# Mutating a minibinder against a bacterial fructose phosphotransferase

The target was a bacterial protein-N(pi)-phosphohistidine–D-fructose phosphotransferase, or possibly one domain of it. Its binding site was largely helical, combining exposed hydrophobic side chains with several charged ones.

Target sequence: MNILAITACPTGIAHTYMAAEQLERTGKQLGHTIKVETQGAMGLENRLTEEDIAHADALILAADIAVEGRDRFAALTRVVEVPVQAAIRNPAEIFARLEA

Starting minibinder, 78 residues: GEEEMLELFRSYVRMFIKFMVAAGLDDEKELEELGKQFMKEWIEFSYGSEDNVSDEFKEKLLEIIDEVIKEVLEEHNN

Predicted starting complex, target first:
Amino acid sequence: MNILAITACPTGIAHTYMAAEQLERTGKQLGHTIKVETQGAMGLENRLTEEDIAHADALILAADIAVEGRDRFAALTRVVEVPVQAAIRNPAEIFARLEA
Amino acid sequence: GEEEMLELFRSYVRMFIKFMVAAGLDDEKELEELGKQFMKEWIEFSYGSEDNVSDEFKEKLLEIIDEVIKEVLEEHNN
Repeated sequence: MNILAITACPTGIAHTYMAAEQLERTGKQLGHTIKVETQGAMGLENRLTEEDIAHADALILAADIAVEGRDRFAALTRVVEVPVQAAIRNPAEIFARLEA
Repeated sequence: GEEEMLELFRSYVRMFIKFMVAAGLDDEKELEELGKQFMKEWIEFSYGSEDNVSDEFKEKLLEIIDEVIKEVLEEHNN
């Protein structure tokens, strides 16, 4: 599947990127194509493009705050929302929920 | 074990440093200070407190930060 993700944590700098790494490595391990945008302390990075969104099968929102530009995904119906810590500690369960 | 945790830390810090360098940070001193802050947060997340890890373990984490910064900057300049 073509999967997009956003990670965003309001506290510190580490959790956003830990979640991004876990989602990327676990998604690839499970045979998905995955791209992760971070909305962390340094602002928005690795921005999901209009083309990425048009080809996406699913979206993971691993965010403890309101995600910037959420309206970009209005047409996408397969969406899972989880706390940042869930993406760090048990990313495989998140992918299982997407495939259910 | 310790080796698995060190490799997990390396993978996290690599993701972080790659994003910082892509955002325009190319100063090793700045990246090192951000890496140290990342390390403190990761220790707190993984072990509860910096008091729960040895100075030897912290030295290994600092070496990883230095190695990752050099690797990422080298890749960026290619």

Two binder helices met this site. The first lay against the target's Tyr17, Met18 and Glu21, while the second ran from the target's Ile13 toward its Ile88. Each variant was made from, and compared with, the current lead, initially the starting design. All structures and changes in binding were computed, and none was checked by experiment.

## Polar and aromatic contacts across both helices

S11G was predicted to impair binding. On the binder's first helix, Ser11 had rested against the target's Glu21 and hydrogen-bonded to its Arg25. Glycine only grazed Glu21, and binder Met15 also lost contact with target Tyr17. The missing hydroxyl and glycine's low helix propensity may both have contributed.

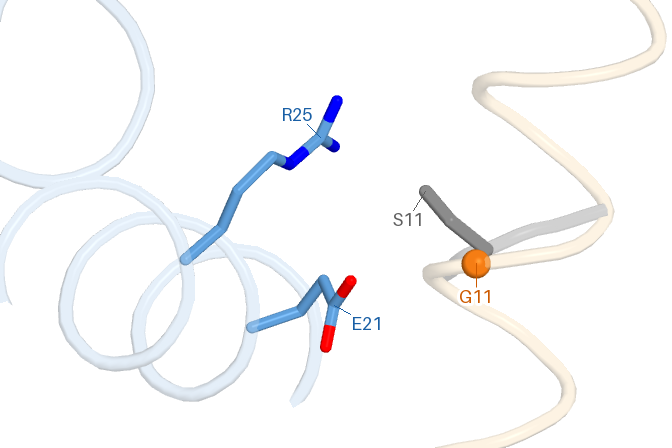
S11G beside target Glu21 and Arg25, with the old side chain in gray, the new in orange and target residues in blue. Throughout, dashed lines are the polar contacts of just the one model drawn; the text goes by what most predictions agree on, which may be fewer bonds.

With L8R/L34R/E41D, the modelled interaction got weaker. Both leucines had been peripheral, and neither arginine gained a firm contact. On the second helix, Asp41 kept Glu41's hydrogen bonds to the backbone of target Ile13 and Ala14, but neither it nor binder Gln37 still packed against Ile13. The shorter acid may have fitted less snugly, although its effect was not isolated.

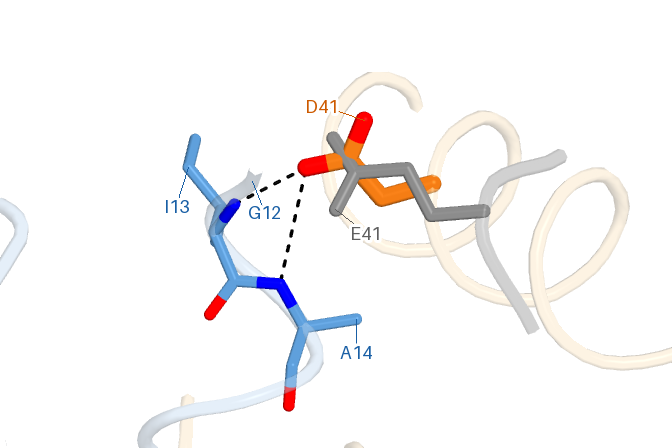
E41D beside target Gly12, Ile13 and Ala14.

F19D/F38V/F45Y was predicted to impair binding greatly, and the complex could not be modelled reliably. In the lead, Phe19 had met target Tyr17 and Glu45, Phe38 had covered target Ala14, and Phe45 had nestled among target His15, Met18, Gln85, Ile88 and Arg89. Lost aromatic surface and an acid placed near Glu45 were plausible causes.

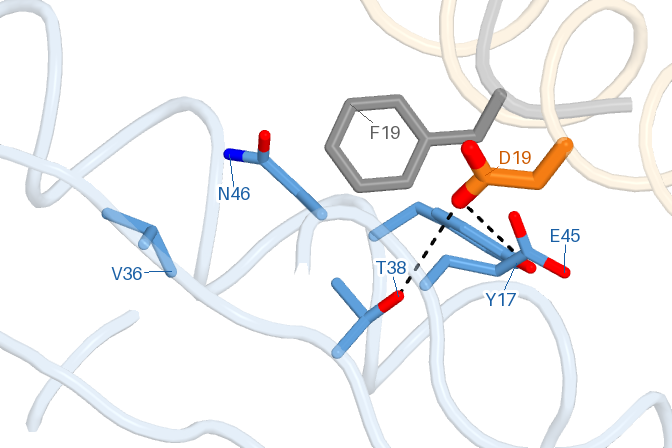
F19D among target Tyr17, Thr38, Glu45 and Asn46.

The modelled interaction became much weaker with M15W/A23H/L25Y. Binder Trp15 added contact with target Ala20 and a hydrogen bond to Glu24, while His23 and the loop residue Tyr25 settled against the target's Glu45 and Met42, respectively. Meanwhile, binder Ser11 and Met20 lost their packing against target Glu21 and Met42. The larger residues may have disturbed the fit, but the contacts did not explain so large a loss.

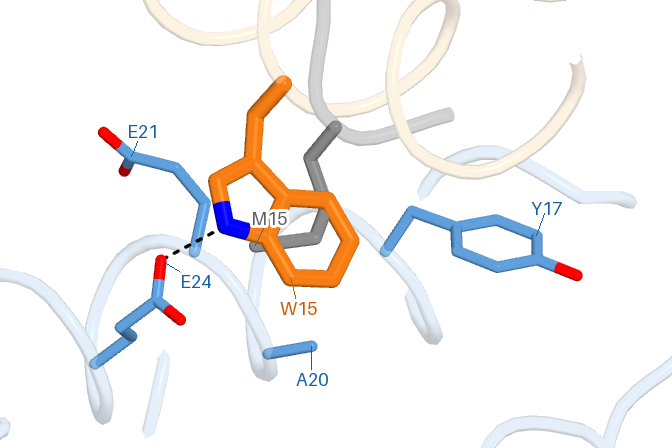
M15W beside target Tyr17, Ala20, Glu21 and Glu24.

Y12F/F38L/F45G severely impaired predicted binding and left the binder's placement uncertain. It removed the Tyr12 hydroxyl that had bonded to target Gln22, the ring over target Ala14, and the entire side chain beside target His15 and Ile88. Any of these losses could have mattered.

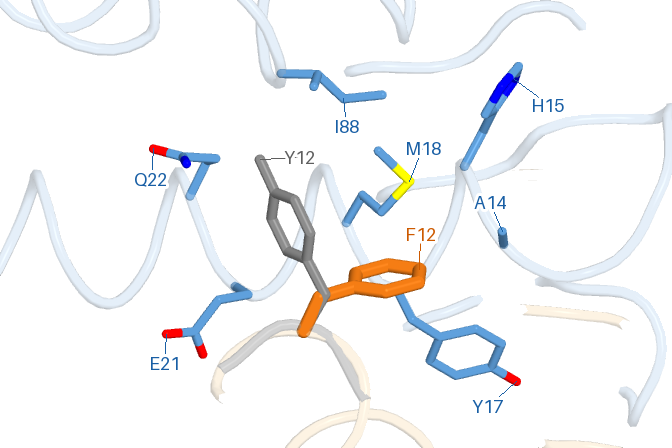
Y12F, overlaid on the lead's pose, near target Met18, Glu21 and Gln22.

## The patch from target Ile13 to Met18, and its surroundings

F38V alone made the modelled interaction much weaker, with no dependable bound arrangement. Although Phe38 had packed only against target Ala14, valine could not replace it. A short, branched side chain probably failed to fill the same space, and it is also less suited to a helix.

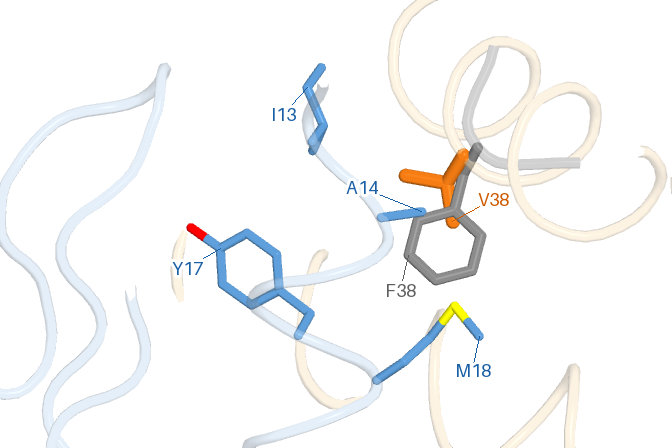
F38V facing target Ile13, Ala14, Tyr17 and Met18.

M5Q left predicted binding essentially unchanged. Neither methionine nor glutamine at this first-helix position made lasting contact with the target, which presumably made the added polarity harmless. The mutation was not kept.

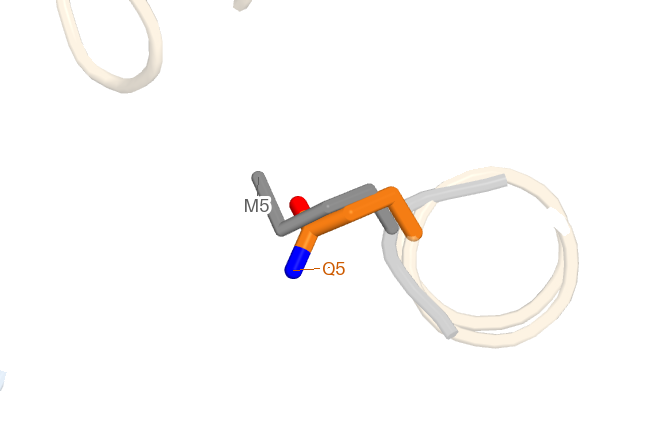
M5Q, with no target residue near enough to be drawn.

M15K/F38R/W42A was predicted to impair binding sharply, and no trustworthy complex emerged. Charges replaced the hydrophobic groups beside target Tyr17 and Ala14, and alanine replaced the tryptophan against target Met18. Burying charge without a partner is costly, which may have compounded the lost packing.

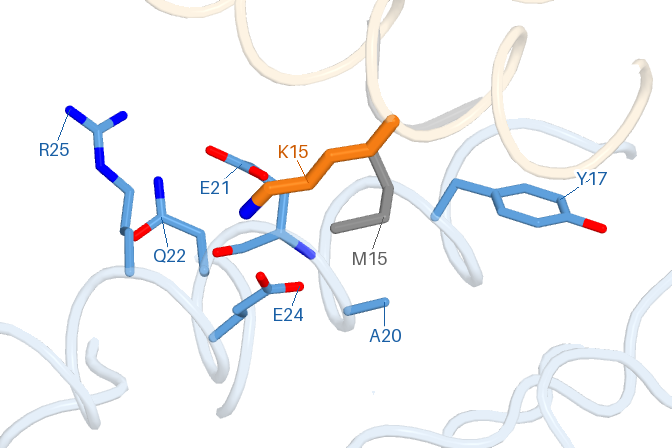
M15K, overlaid on the lead's pose, near target Tyr17, Glu21 and Glu24.

The single mutation F16S greatly weakened the modelled interaction. On the first helix, Phe16 had lain against target Ile13 and Tyr17, and with serine the binder could not be placed with confidence. A small polar group was probably unable to cover these hydrophobic neighbours.

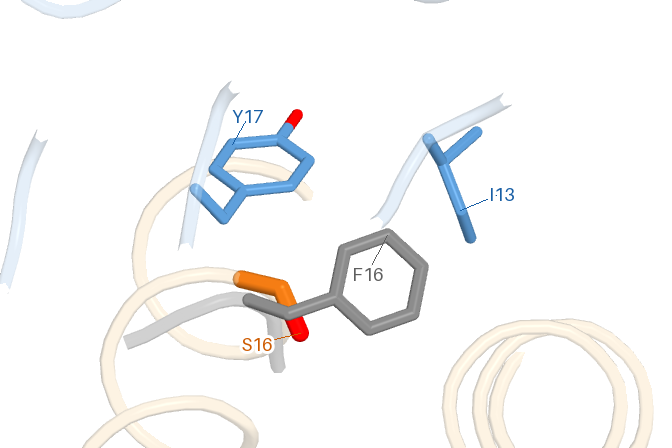
F16S beside target Ile13 and Tyr17.

Predicted binding was also badly impaired by S11V/Y12I/F38E, for which no reliable pose was found. Valine and isoleucine lacked the hydroxyls that had bonded to target Arg25 and Gln22, and glutamate brought charge to the nonpolar spot over target Ala14. Their separate costs could not be distinguished.

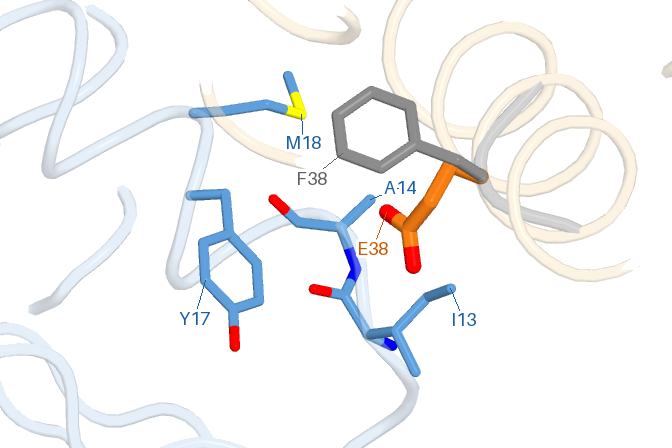
F38E, overlaid on the lead's pose, facing target Ile13, Ala14, Tyr17 and Met18.

E7A/S11G/W42F gave a weaker modelled interaction. Binder Glu7 had lacked a steady partner, and Ala7 merely brushed target Arg25. Gly11 again gave up the hydrogen bond to that arginine, while Phe42 scarcely reached target Met18, where the larger tryptophan had packed. The result was consistent with that of S11G alone.

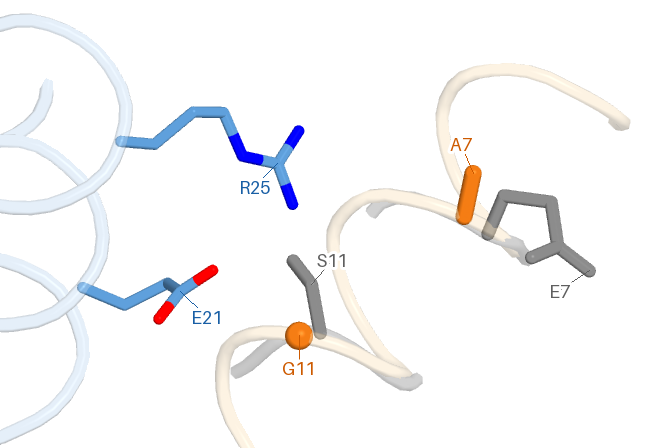
S11G and E7A near target Glu21 and Arg25.

M15L/M20Y/L34M was predicted to impair binding considerably. Binder Leu15 met target Ala20 and Glu21 but lost Tyr17 and Glu24. Binder Tyr20 kept target Met42 but likewise lost Tyr17, and position 34 stayed marginal. Reduced coverage of Tyr17 was therefore a plausible explanation.

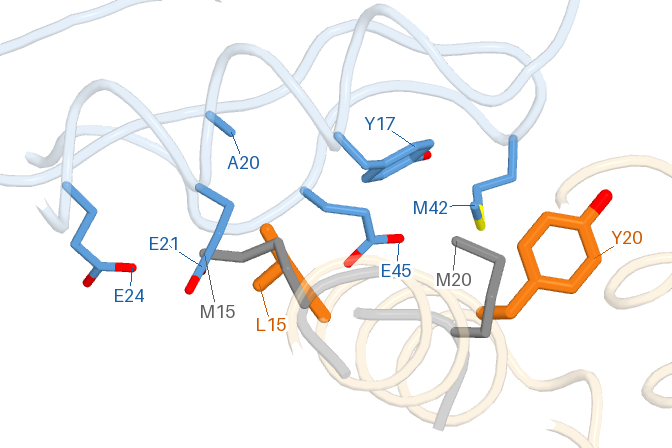
M15L and M20Y with target Tyr17, Ala20, Glu21, Glu24, Met42 and Glu45.

With F38W, the modelled interaction got much weaker, and the bound geometry was uncertain. Tryptophan preserved aromatic character but was probably too bulky for the space over target Ala14. Together with F38V, this suggested a close requirement for phenylalanine's size and shape.

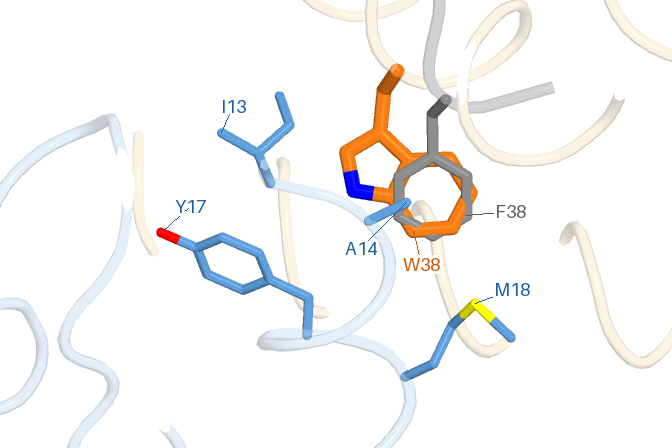
F38W facing target Ile13, Ala14, Tyr17 and Met18.

## The target loops at Gly12 and Glu45

E41L greatly impaired predicted binding and yielded no well-defined complex. Binder Glu41 had hydrogen-bonded to the backbone of target Ile13 and Ala14, where a loop led into a helix. The exposed amides at the start of a helix suit a carboxylate. Aspartate had preserved these bonds, whereas leucine could not form them, which may explain the larger loss.

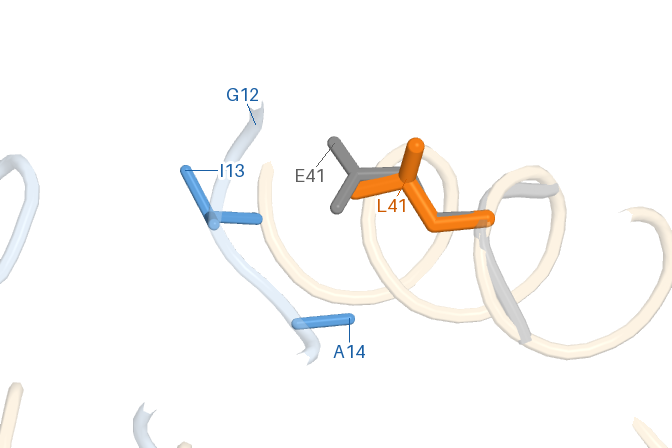
E41L, overlaid on the lead's pose, beside target Gly12, Ile13 and Ala14.

M20R was predicted to improve binding. On the first helix, Met20 had packed against target Tyr17 and Met42. Arginine retained the Met42 contact, hydrogen-bonded to Tyr17 and formed a salt bridge with target Glu45. Its long aliphatic stem apparently stood in for methionine while its charged tip found polar partners. This variant became the current lead.

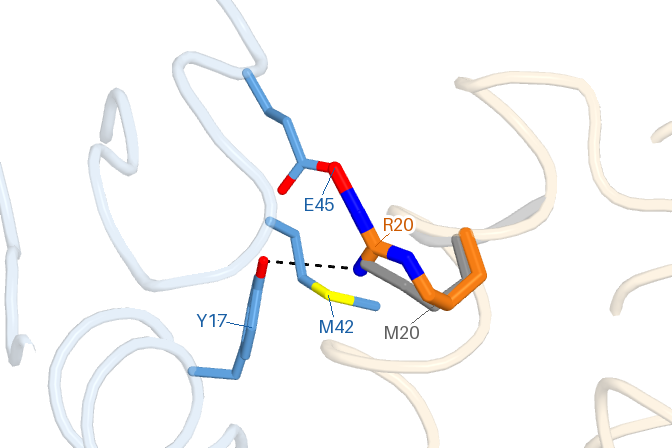
M20R among target Tyr17, Met42 and Glu45.

## The helical face from target Tyr17 to Glu24

Added to M20R, L8K/M15Y/F19A made the modelled interaction stronger. Binder Tyr15 kept methionine's contacts with target Tyr17, Ala20, Glu21 and Glu24, and added a hydrogen bond to Glu24. Binder Ala19 still touched Tyr17 but gave up target Thr38, Glu45 and Asn46. Lys8 had no steady partner, and binder Ser11 exchanged packing against Glu21 for a hydrogen bond.

Shrinking position 19 may have made room for tyrosine one helical turn away, but no mutation could be credited alone. All three were carried into the new lead.

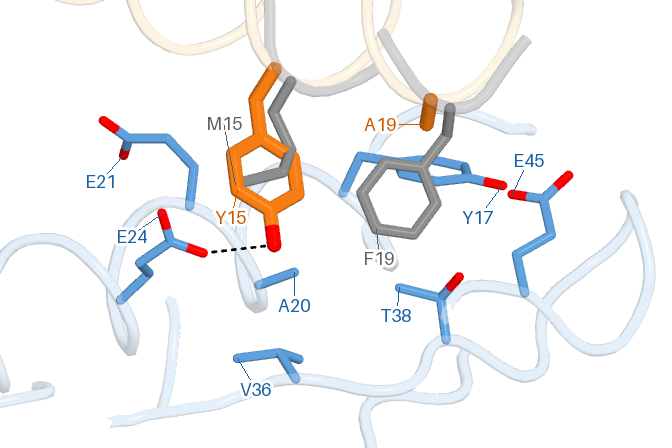
M15Y and F19A with target Tyr17, Ala20, Glu21, Glu24, Thr38 and Glu45.

Y12F/Y15M/R20M was predicted to impair binding heavily. Binder Phe12 kept tyrosine's contacts with target Met18, Glu21 and Gln22. The restored methionines, however, lost the hydrogen bonds to target Glu24 and Tyr17 and the salt bridge to Glu45, and binder Ser11 reverted to packing against Glu21. These polar losses seemed the likeliest cause, although Y12F was never tested alone.

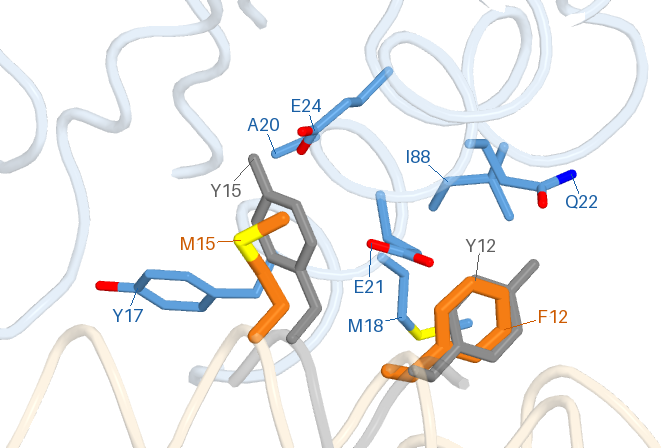
Y15M and Y12F near target Tyr17, Met18, Glu21, Gln22 and Glu24.

## The interface as a whole

The best design was L8K/M15Y/F19A/M20R, whose interface was modelled with confidence and whose predicted binding was much stronger than at the start.

Its sequence: GEEEMLEKFRSYVRYFIKARVAAGLDDEKELEELGKQFMKEWIEFSYGSEDNVSDEFKEKLLEIIDEVIKEVLEEHNN

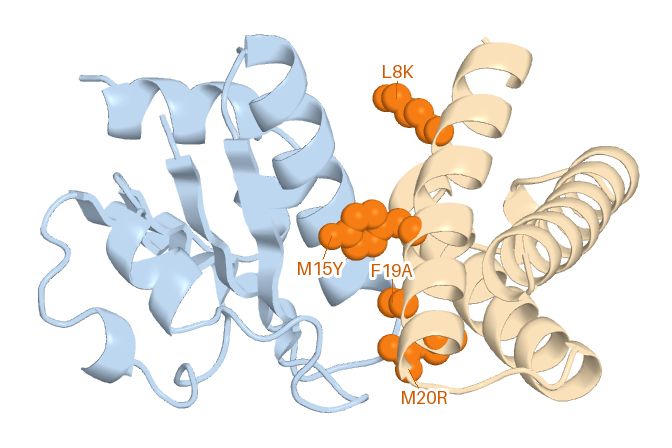
The final complex, with the target in pale blue, the binder in pale orange and the mutated side chains as orange spheres.

The predictions favored a binder with phenylalanines at positions 16 and 38 over the target's Ile13, Ala14 and Tyr17, and glutamate at position 41 against the backbone of target Ile13 and Ala14. Binder Tyr12, Trp42 and Phe45 surrounded target Met18, although support for these aromatics came only from combined mutations.

Around this core, the models preferred polar groups with specific partners: binder Ser11 for target Glu21 and Arg25, Arg20 for target Tyr17 and Glu45, and Tyr15, accompanied by Ala19 and Lys8, for target Glu24. They disfavored a smaller or larger residue at position 38, a small polar one at 16, a nonpolar one at 41 and glycine at 11.